# Replacements in an antibody Fv against a blue copper domain protein

The target was a blue (type 1) copper domain-containing protein from an unclassified Mesorhizobium.

Target sequence, whose residues carry no prefix: MSNTVTVEIRNFAFHPARAEINPGDKVIWRNHDHMGHSALRQREPLFDTGVLLSGESSLPITFDAESDNEGFEYFCEPHPQMKGTVVSKSDK

Starting Fv, numbered sequentially along its heavy (H:) and light (L:) chains: VH: QVQLQQSGAELVRAGSSVKMSCKASGYSITLHAINWVKQRPGQGLEWIGYIDLKRKEISYNEKFKGKTTLTVDRSSSTAYMQLRSLTSEDAAVYFCARIRPKAINMFNTGLASWGQGTTLTVSS VL: DIQMTQTTSSLSASLGDRVTISCRASQDVSDNLNWYQQKPDGTVKLLIYYAEYLHSGVPSRFSGSGSGTDYSLTISNLEHEDIATYFCQQAYSKTATFGGGTKLEIK

Modelled complex:
């Protein structure tokens, strides 16, 4: 059974900035700021939440692939200096 | 706070056209598609189409192609729907609604913010 | 087009009850299923998106479930403000379609 991890967007930052999950898990982004924010990755695996208005959550995004230790880096499209990472690893 | 404020009730003669408006506030109208939905008295909801400025795309339900034209005026943050060649079948309440954020290849992720509706009455 | 069927057109229940409203799609919609509430004054609000996720500000007594072709909206601890018509909507295909609605009345 997969888990769902929520990344909170607050004060122009992702919390956690480094989300650690297992392959098959889902991630939801939730925006608490007044400004619109997104989570966008332009390299494989591609994902894009779209711009979340204040109080909105994304659809769940499933991460089936494993990452390396650098993870799947992403950024906020309206604010490109806002960066985060999803690390997908089967550690057991 | 997202708000979609629709224009007032319309009484229009059969055979004529009508153009109704939907003014967006609380966000940039370019971010999320504006959808239009029809509700005839005592009936369910029927999707008309959307206009998506970010993706430069207009999509219509096949039933409404030729009947409707969707536009947006960015400077006034207002979406418009024009209905032409009105008949009694067009008498309904029409809603505009903002789509939830979606990825580029998705169609509809839910209509998160709705206008109050515009009632259209068609006279003979 | 994908047809959405809400077999129950109206339903009466008591305050505090738990009710379930069903929605069936003519084909698999892979959880691309939303629920809306229309109040008697005509106001429409999104309740549930992607079959099970609560839209911002929706009370937790609303929940969505189902998969494939069969979906349900459950309302626990009914309150007077829940008097409304409830619509499901598939978002799987390019042409979105709605169920016919289920009108909820409280006795």
């Amino acid at each position: 059974m997969s888990n769902t991890v929520t990344v909170e967007i607050r004060n122009f930052a992702f919390h956690p900035a480094r989300a650690e999950i297992n392959p098959g898990d889902k991630v939801i982004w939730r925006n608490h700021d007044h400004m619109g924010h997104s989570a966008l990755r332009q390299r494989e695996p591609l994902f894009d939440t779209g711009v979340l208005l204040s109080g909105e959550s994304s659809l769940p995004i499933t991460f089936d692939a494993e990452s390396d230790n650098e993870g799947f880096e992403y950024f906020c499209e309206p604010h490109p200096q806002m960066k985060g990472t999803v690390v997908s690893k089967s550690d057991k | 706070q997202v708000q979609l404020q629709q224009s007032g009730a319309e009484l229009v003669r059969a055979g004529s056209s009508v153009k109704m408006s939907c003014k967006a506030s609380g966000y940039s109208i370019t971010l999320h598609a504006i959808n239009w939905v029809k509700q005839r008295p005592g009936q369910g909801l029927e999707w008309i189409g959307y206009i998506d400025l970010k993706r430069k795309e207009i999509s219509y339900n096949e039933k409404f192609k030729g009947k409707t034209t969707l536009t947006v005026d960015r400077s006034s943050s207002t979406a418009y729907m024009q209905l032409r060649s009105l008949t009694s079948e067009d008498a309904a309440v029409y809603f505009c609604a903002r789509i939830r954020p979606k990825a580029i290849n998705m169609f509809n992720t839910g209509l998160a913010s709705w206008g109050q509706g515009t009632t259209l009455t068609v006279s003979s | 087009d994908i047809q959405m069927t809400q077999t129950t057109s109206s339903l009466s229940a008591s305050l505090g009850d738990r009710v379930t409203i069903s929605c069936r799609a003519s084909q698999d919609v892979s959880d691309n299923l939303n629920w809306y509430q229309q109040k008697p004054d005509g106001t429409v609000k999104l309740l549930i998106y992607y079959a099970e996720y609560l839209h911002s500000g929706v009370p937790s007594r609303f929940s969505g479930s189902g998969s494939g072709t069969d979906y349900s909206l459950t309302i626990s601890n009914l309150e007077h403000e829940d008097i409304a018509t409830y619509f499901c909507q598939q978002a799987y295909s390019k042409t979105a379609t709605f169920g016919g609605g289920t009108k909820l009345e409280i006795k």

All structures and binding outcomes described here were computed, and none was measured.

## H:R100E

The first step reversed the charge of H:R100, a CDR-H3 residue hydrogen-bonded to the backbone of target S57. Predicted affinity fell far below that of the parent sequence, here the starting Fv, and the replacement was discarded. The variant could not be placed reliably on the target. Repulsion between the new carboxylate and nearby E56 was a plausible cause.

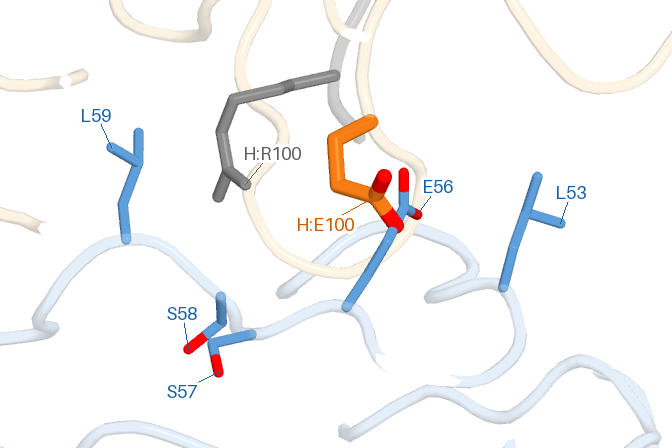
H:R100E overlaid on the earlier pose near target E56, S57 and L59, with the old side chain gray, the new one orange and target residues blue. These views use one predicted model apiece and draw its polar contacts as dashes; the text follows the consensus of the predictions, so the two can differ.

## H:K54H

In CDR-H2, histidine replaced H:K54, which formed a salt bridge with E77. The replacement was expected to weaken binding and was not kept. H:H54 made no persistent contact with the target, probably because histidine, shorter than lysine and mostly uncharged at neutral pH, was a poor partner for the glutamate.

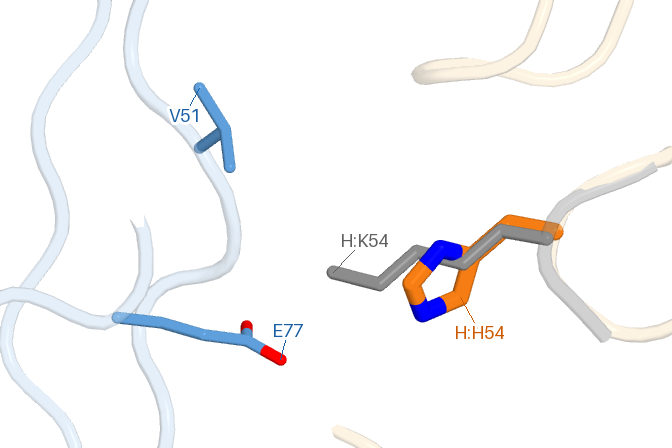
H:K54H with target V51 and E77.

## H:P101Y

H:P101 in CDR-H3 rested against G50, V51, L52 and E56. Tyrosine was evaluated in its place, and the prediction was unfavorable, so proline stayed. H:Y101 lay against T49, G50, L52, S58 and L59 and hydrogen-bonded to the L59 backbone, but no longer met V51 or E56. The new contacts apparently could not make up for proline's compact fit or its restraint on the loop.

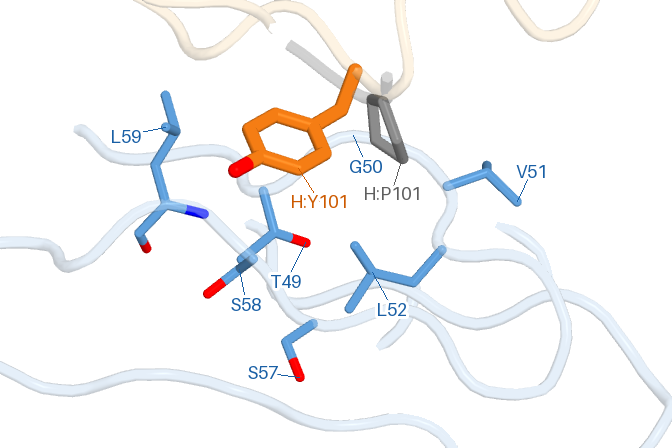
H:P101Y with target T49 to L52 and S57 to L59.

## H:A103G

This step removed the methyl group of H:A103, a CDR-H3 residue that only grazed D48. Modelled binding improved, and the variant became the parent sequence. H:G103 brushed T49 and G50 as well as D48. With contacts so light, the benefit may have come from a closer approach of the loop or from backbone angles that glycine adopts easily.

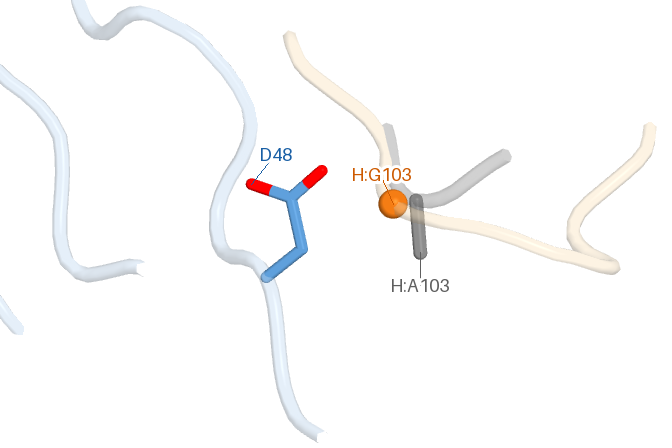
H:A103G beside target D48.

## H:A112I

Near the end of CDR-H3, isoleucine replaced H:A112, which lightly touched E56. Computed affinity declined sharply from that of the parent sequence, and alanine was retained. No dependable bound arrangement emerged. A bulky, β-branched side chain may have crowded the base of the loop, although there were no modelled contacts to confirm this.

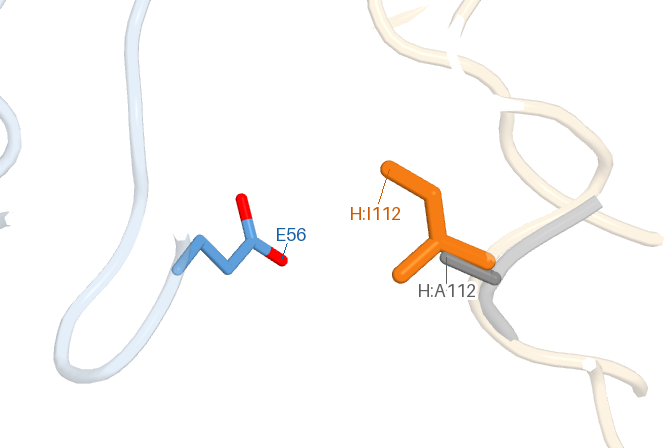
H:A112I beside target E56.

## H:I104F

H:I104 in CDR-H3, in marginal contact with D48, was changed to phenylalanine. The replacement was expected to improve binding and joined H:A103G in the parent sequence. H:F104 settled against L40, L46, F47 and D48. Its longer, flat side chain probably buried a largely hydrophobic patch that isoleucine had not reached.

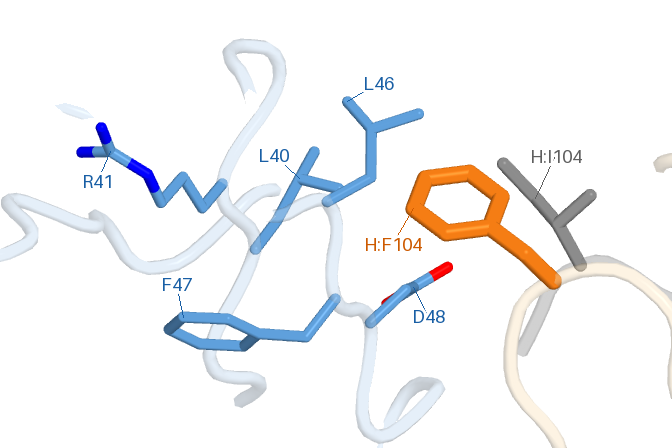
H:I104F with target L40, R41, L46, F47 and D48.

## H:R100Q

Neutral glutamine was evaluated in place of H:R100, the CDR-H3 partner of the S57 backbone. Predicted binding was about the same, and the parent sequence stood. H:Q100 lost that hydrogen bond and merely skimmed L59. Hydrogen bonds appeared between the H:G103 and D48 backbones, from L:Y49 to the S58 backbone, and from L:Y53 to T4, while H:F104 lost its packing with L40 and F47, and L:Y50 with L59. These shifts may have balanced out, and a positive charge here seemed dispensable.

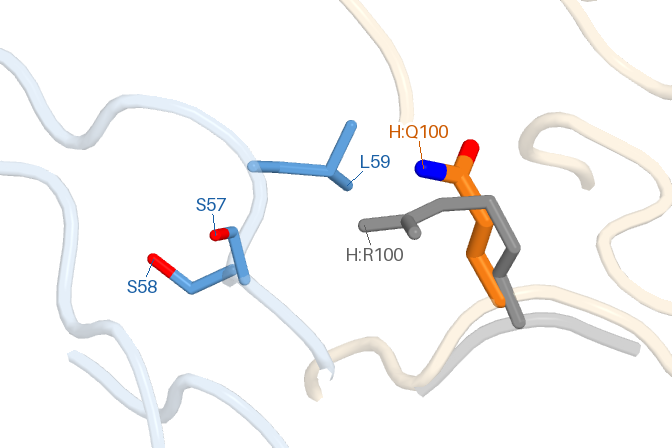
H:R100Q with target S57, S58 and L59.

## H:T109S

Serine replaced H:T109, a CDR-H3 residue that leaned on L59. Binding was essentially preserved in the prediction, and the replacement was not adopted. H:S109 kept only a faint contact with L59, while the backbones of H:G103 and D48 gained a hydrogen bond. Either threonine's methyl group contributed little or the new bond offset its loss.

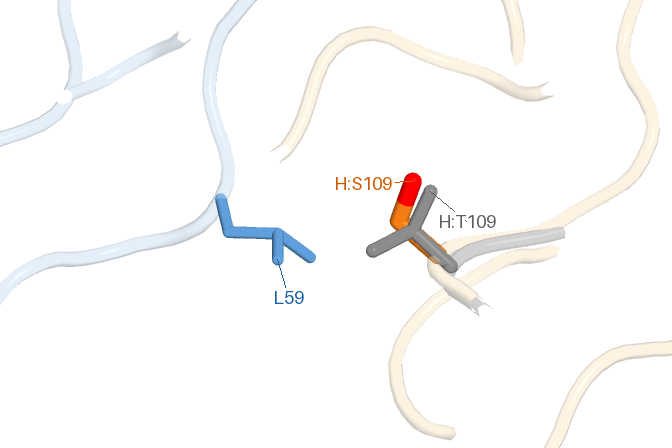
H:T109S beside target L59.

## H:Y27V

In CDR-H1, H:Y27 lay against L53 and was exchanged for valine. Predicted affinity dropped steeply relative to the parent sequence, so tyrosine remained. The variant had no trustworthy position on the target. Valine may have been too short to cover L53, or less able to support the shape of CDR-H1.

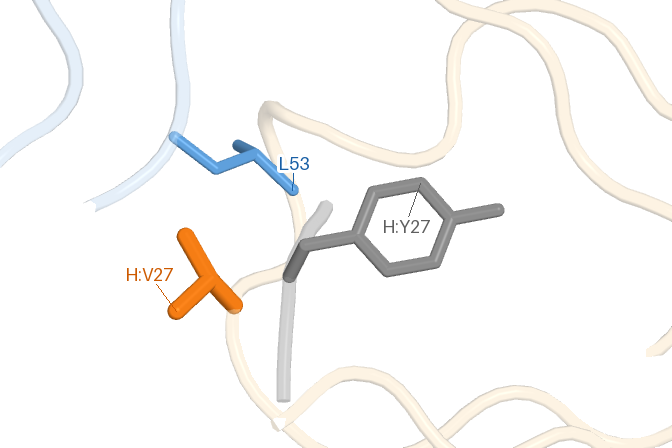
H:Y27V superimposed on the earlier pose, with target L53.

## H:G103A

This step restored alanine at H:G103 in CDR-H3, where glycine lightly touched D48 and T49. The reversion was expected to weaken binding and was rejected. H:A103 grazed only D48, and neighboring H:F104 lost its packing against L40. Even a methyl group thus appeared enough to disturb the seating of the adjacent ring.

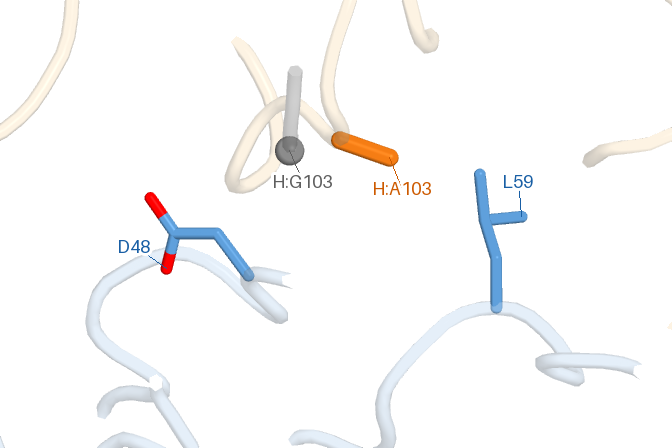
H:G103A with target D48 and L59.

## H:P101I

Isoleucine was evaluated at H:P101, the CDR-H3 residue nestled against G50, V51, L52 and E56. The prediction was strongly unfavorable, and proline was kept. H:I101 retained just a glancing contact with G50, while H:R100 took up packing on L52 and a salt bridge to E56. As with tyrosine, hydrophobic bulk seemed no substitute for proline's geometry.

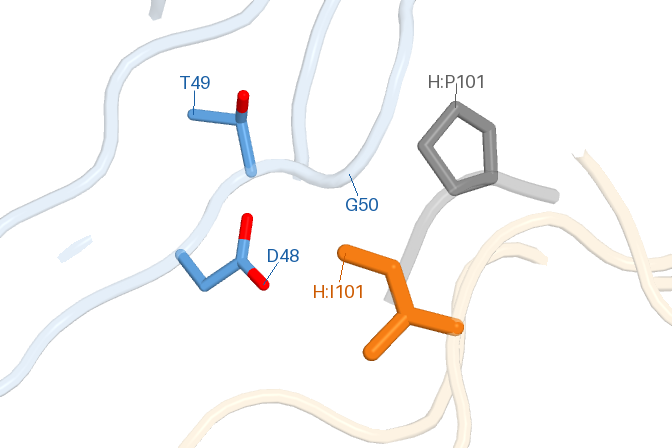
H:P101I with target D48, T49 and G50, the earlier binder overlaid on the new pose.

## H:F104R

Arginine replaced H:F104, whose ring extended from CDR-H3 over L40, L46, F47 and D48. Modelled binding was impaired, and the parent sequence was unchanged. H:R104 left the hydrophobic residues and scarcely reached D48, forming no salt bridge with it. The site appeared to reward nonpolar burial more than complementary charge.

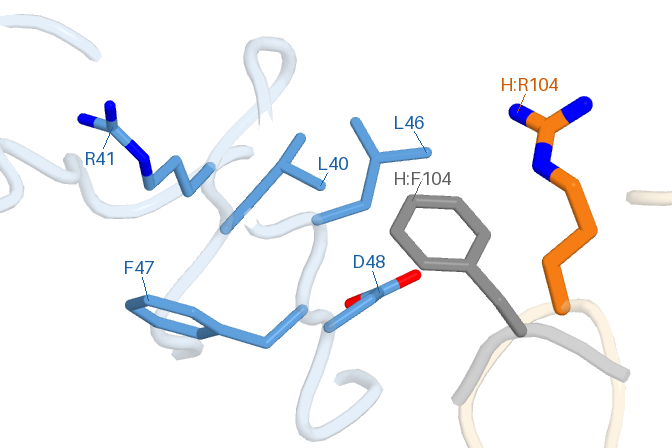
H:F104R with target L40, R41, L46, F47 and D48.

## H:G103H

Histidine was introduced at H:G103, where CDR-H3 brushed D48 and T49. Computed affinity declined from that of the parent sequence, which kept its glycine. H:H103 made only tenuous contacts with L46, F47 and D48, and H:F104 again came away from L40. The added side chain probably cost its neighbor more than it contributed itself.

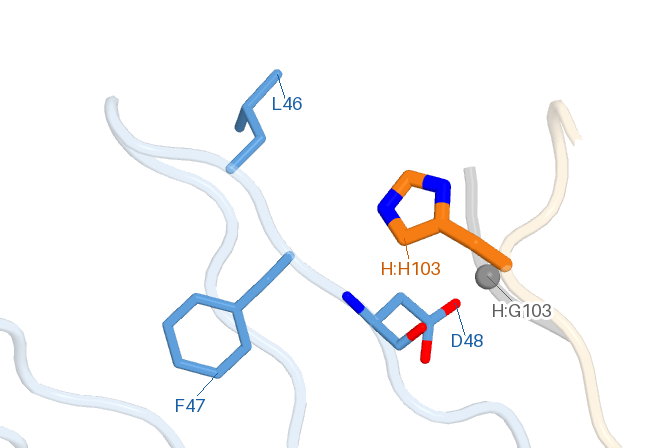
H:G103H with target L46, F47 and D48.

## H:F104D

This step put aspartate in place of H:F104, the CDR-H3 contact for L40, L46, F47 and D48. It was expected to weaken binding greatly and was discarded. H:D104 had no stable target contact. H:P101 also lost G50, V51 and L52, while H:R100 moved against G50 and V51 and hydrogen-bonded to the T49 backbone. A short carboxylate, unsuited to the hydrophobic patch and perhaps repelled by D48, seemed to have displaced the loop.

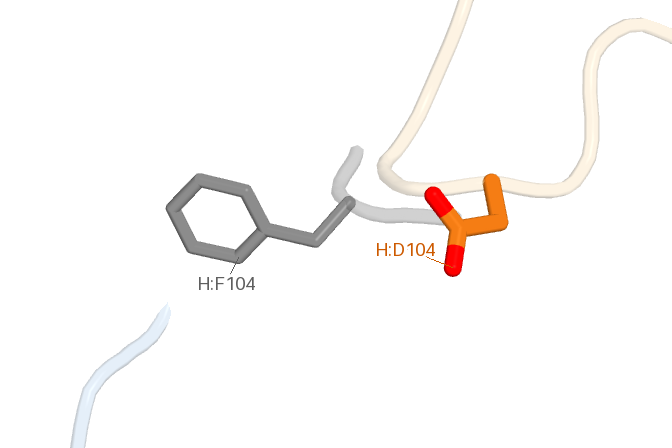
H:F104D with the earlier binder overlaid on the new pose and no target residue near enough to draw.

## H:I99G

Glycine was evaluated at H:I99, a residue early in CDR-H3 that had no lasting contact with the target. The prediction was strongly favorable, and the replacement entered the parent sequence. H:G99 likewise stayed clear of the target, and H:T109 ceased to pack against L59, so the contacts did not explain the gain. Relief of strain or crowding within the loop was one possibility.

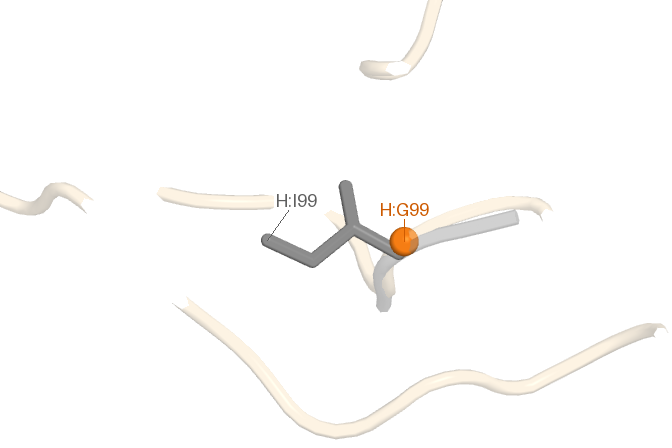
H:I99G, with no target residue close enough to be shown.

## H:G103F

Phenylalanine replaced H:G103 in CDR-H3, which now grazed only D48. Predicted binding was impaired, and glycine was retained. H:F103 pressed against D48, T49, L59 and I61, and L:Y49 and L:S56 gained hydrogen bonds to the backbones of S57 and G55, respectively. However, H:P101 lost L52 and E56, and H:F104 lost L40. Alanine and histidine had also cost the L40 contact, suggesting that side chains here interfered with more valuable packing nearby.

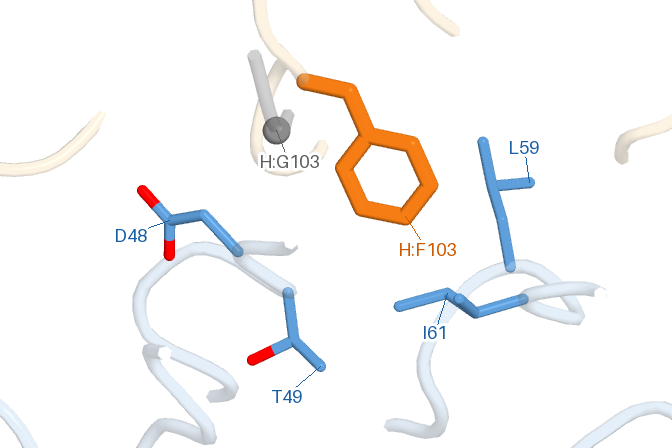
H:G103F with target D48, T49, L59 and I61.

## L:Y50E

In CDR-L2, glutamate replaced L:Y50, which covered L59 and P60. Modelled affinity fell below that of the parent sequence, and the replacement was dropped. L:E50 still met both residues, and L:S56 gained a hydrogen bond to the G55 backbone. The loss probably reflected the chemistry of the contact, since a carboxylate is costly to desolvate against nonpolar side chains.

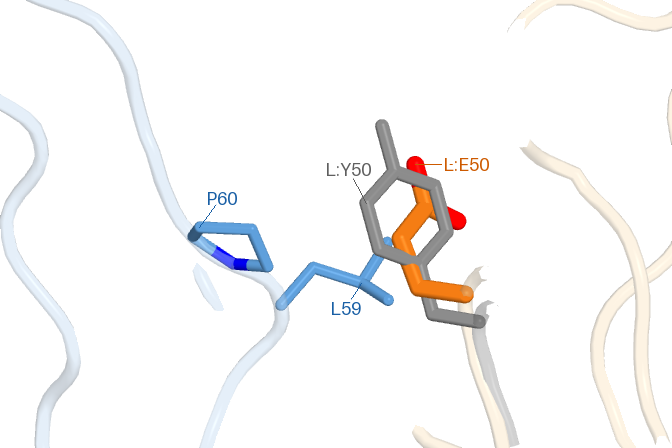
L:Y50E with target L59 and P60.

## H:R100K

Lysine replaced H:R100, conserving the charge where CDR-H3 bonded to the S57 backbone. This was expected to leave binding roughly as it was, and arginine stayed. H:K100 kept the hydrogen bond and packed against L59, a contact that L:Y50 lost. L:Y49 bonded to the S58 backbone, and L:Y53 both hydrogen-bonded to and rested on T4. The position seemed to accept long neutral or basic hydrogen-bond donors about equally.

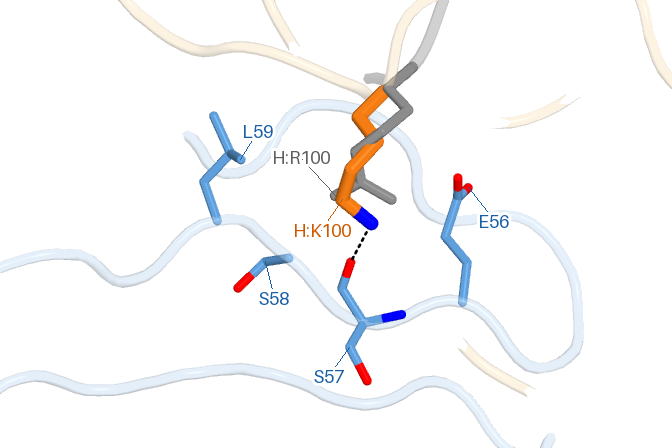
H:R100K with target E56, S57, S58 and L59.

## H:I99G + H:A103G + H:I104F

The best design overall combined these three CDR-H3 replacements. It was predicted to bind far better than the starting Fv, and its interface was modelled with confidence.

Final sequence: VH: QVQLQQSGAELVRAGSSVKMSCKASGYSITLHAINWVKQRPGQGLEWIGYIDLKRKEISYNEKFKGKTTLTVDRSSSTAYMQLRSLTSEDAAVYFCARGRPKGFNMFNTGLASWGQGTTLTVSS VL: DIQMTQTTSSLSASLGDRVTISCRASQDVSDNLNWYQQKPDGTVKLLIYYAEYLHSGVPSRFSGSGSGTDYSLTISNLEHEDIATYFCQQAYSKTATFGGGTKLEIK

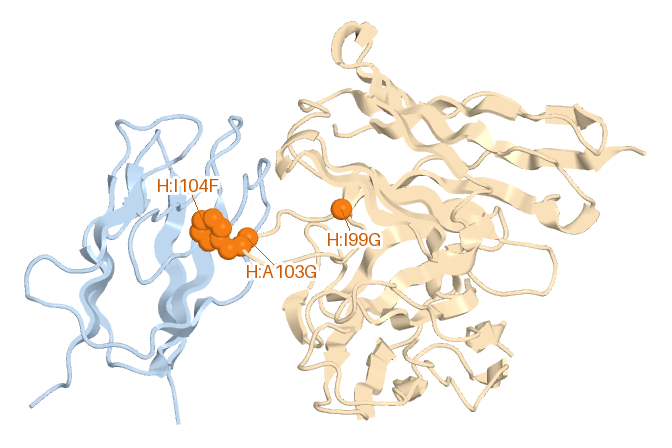
The final complex, with the target pale blue, the binder pale orange and side chains that differ from the start as orange spheres.

The predictions favored a binder that covered the target's nonpolar loop residues with rings: an aromatic H:Y27 on L53, proline at H:101 against G50, V51, L52 and E56, and phenylalanine at H:104 on L40, L46, F47 and D48. L:Y50 covered L59 and P60, flanked by H:M106, L:Y49 and L:Y53, while H:L31, H:H32 and H:R98 engaged V51 or L53. These six supporting residues were never varied. Salt bridges joined H:R98 to E56 and H:K54 to E77, where the long, charged lysine was preferred to histidine.

Within CDR-H3, the predictions favored glycine at H:99 and H:103, probably for the loop shape it allowed. H:100 accepted arginine, lysine or glutamine, and H:109 threonine or serine. They argued against acidic residues at H:100 and L:50, either charge at H:104, valine at H:27, added bulk at H:103 or H:112, and giving up H:P101, even for a larger residue that offered new contacts.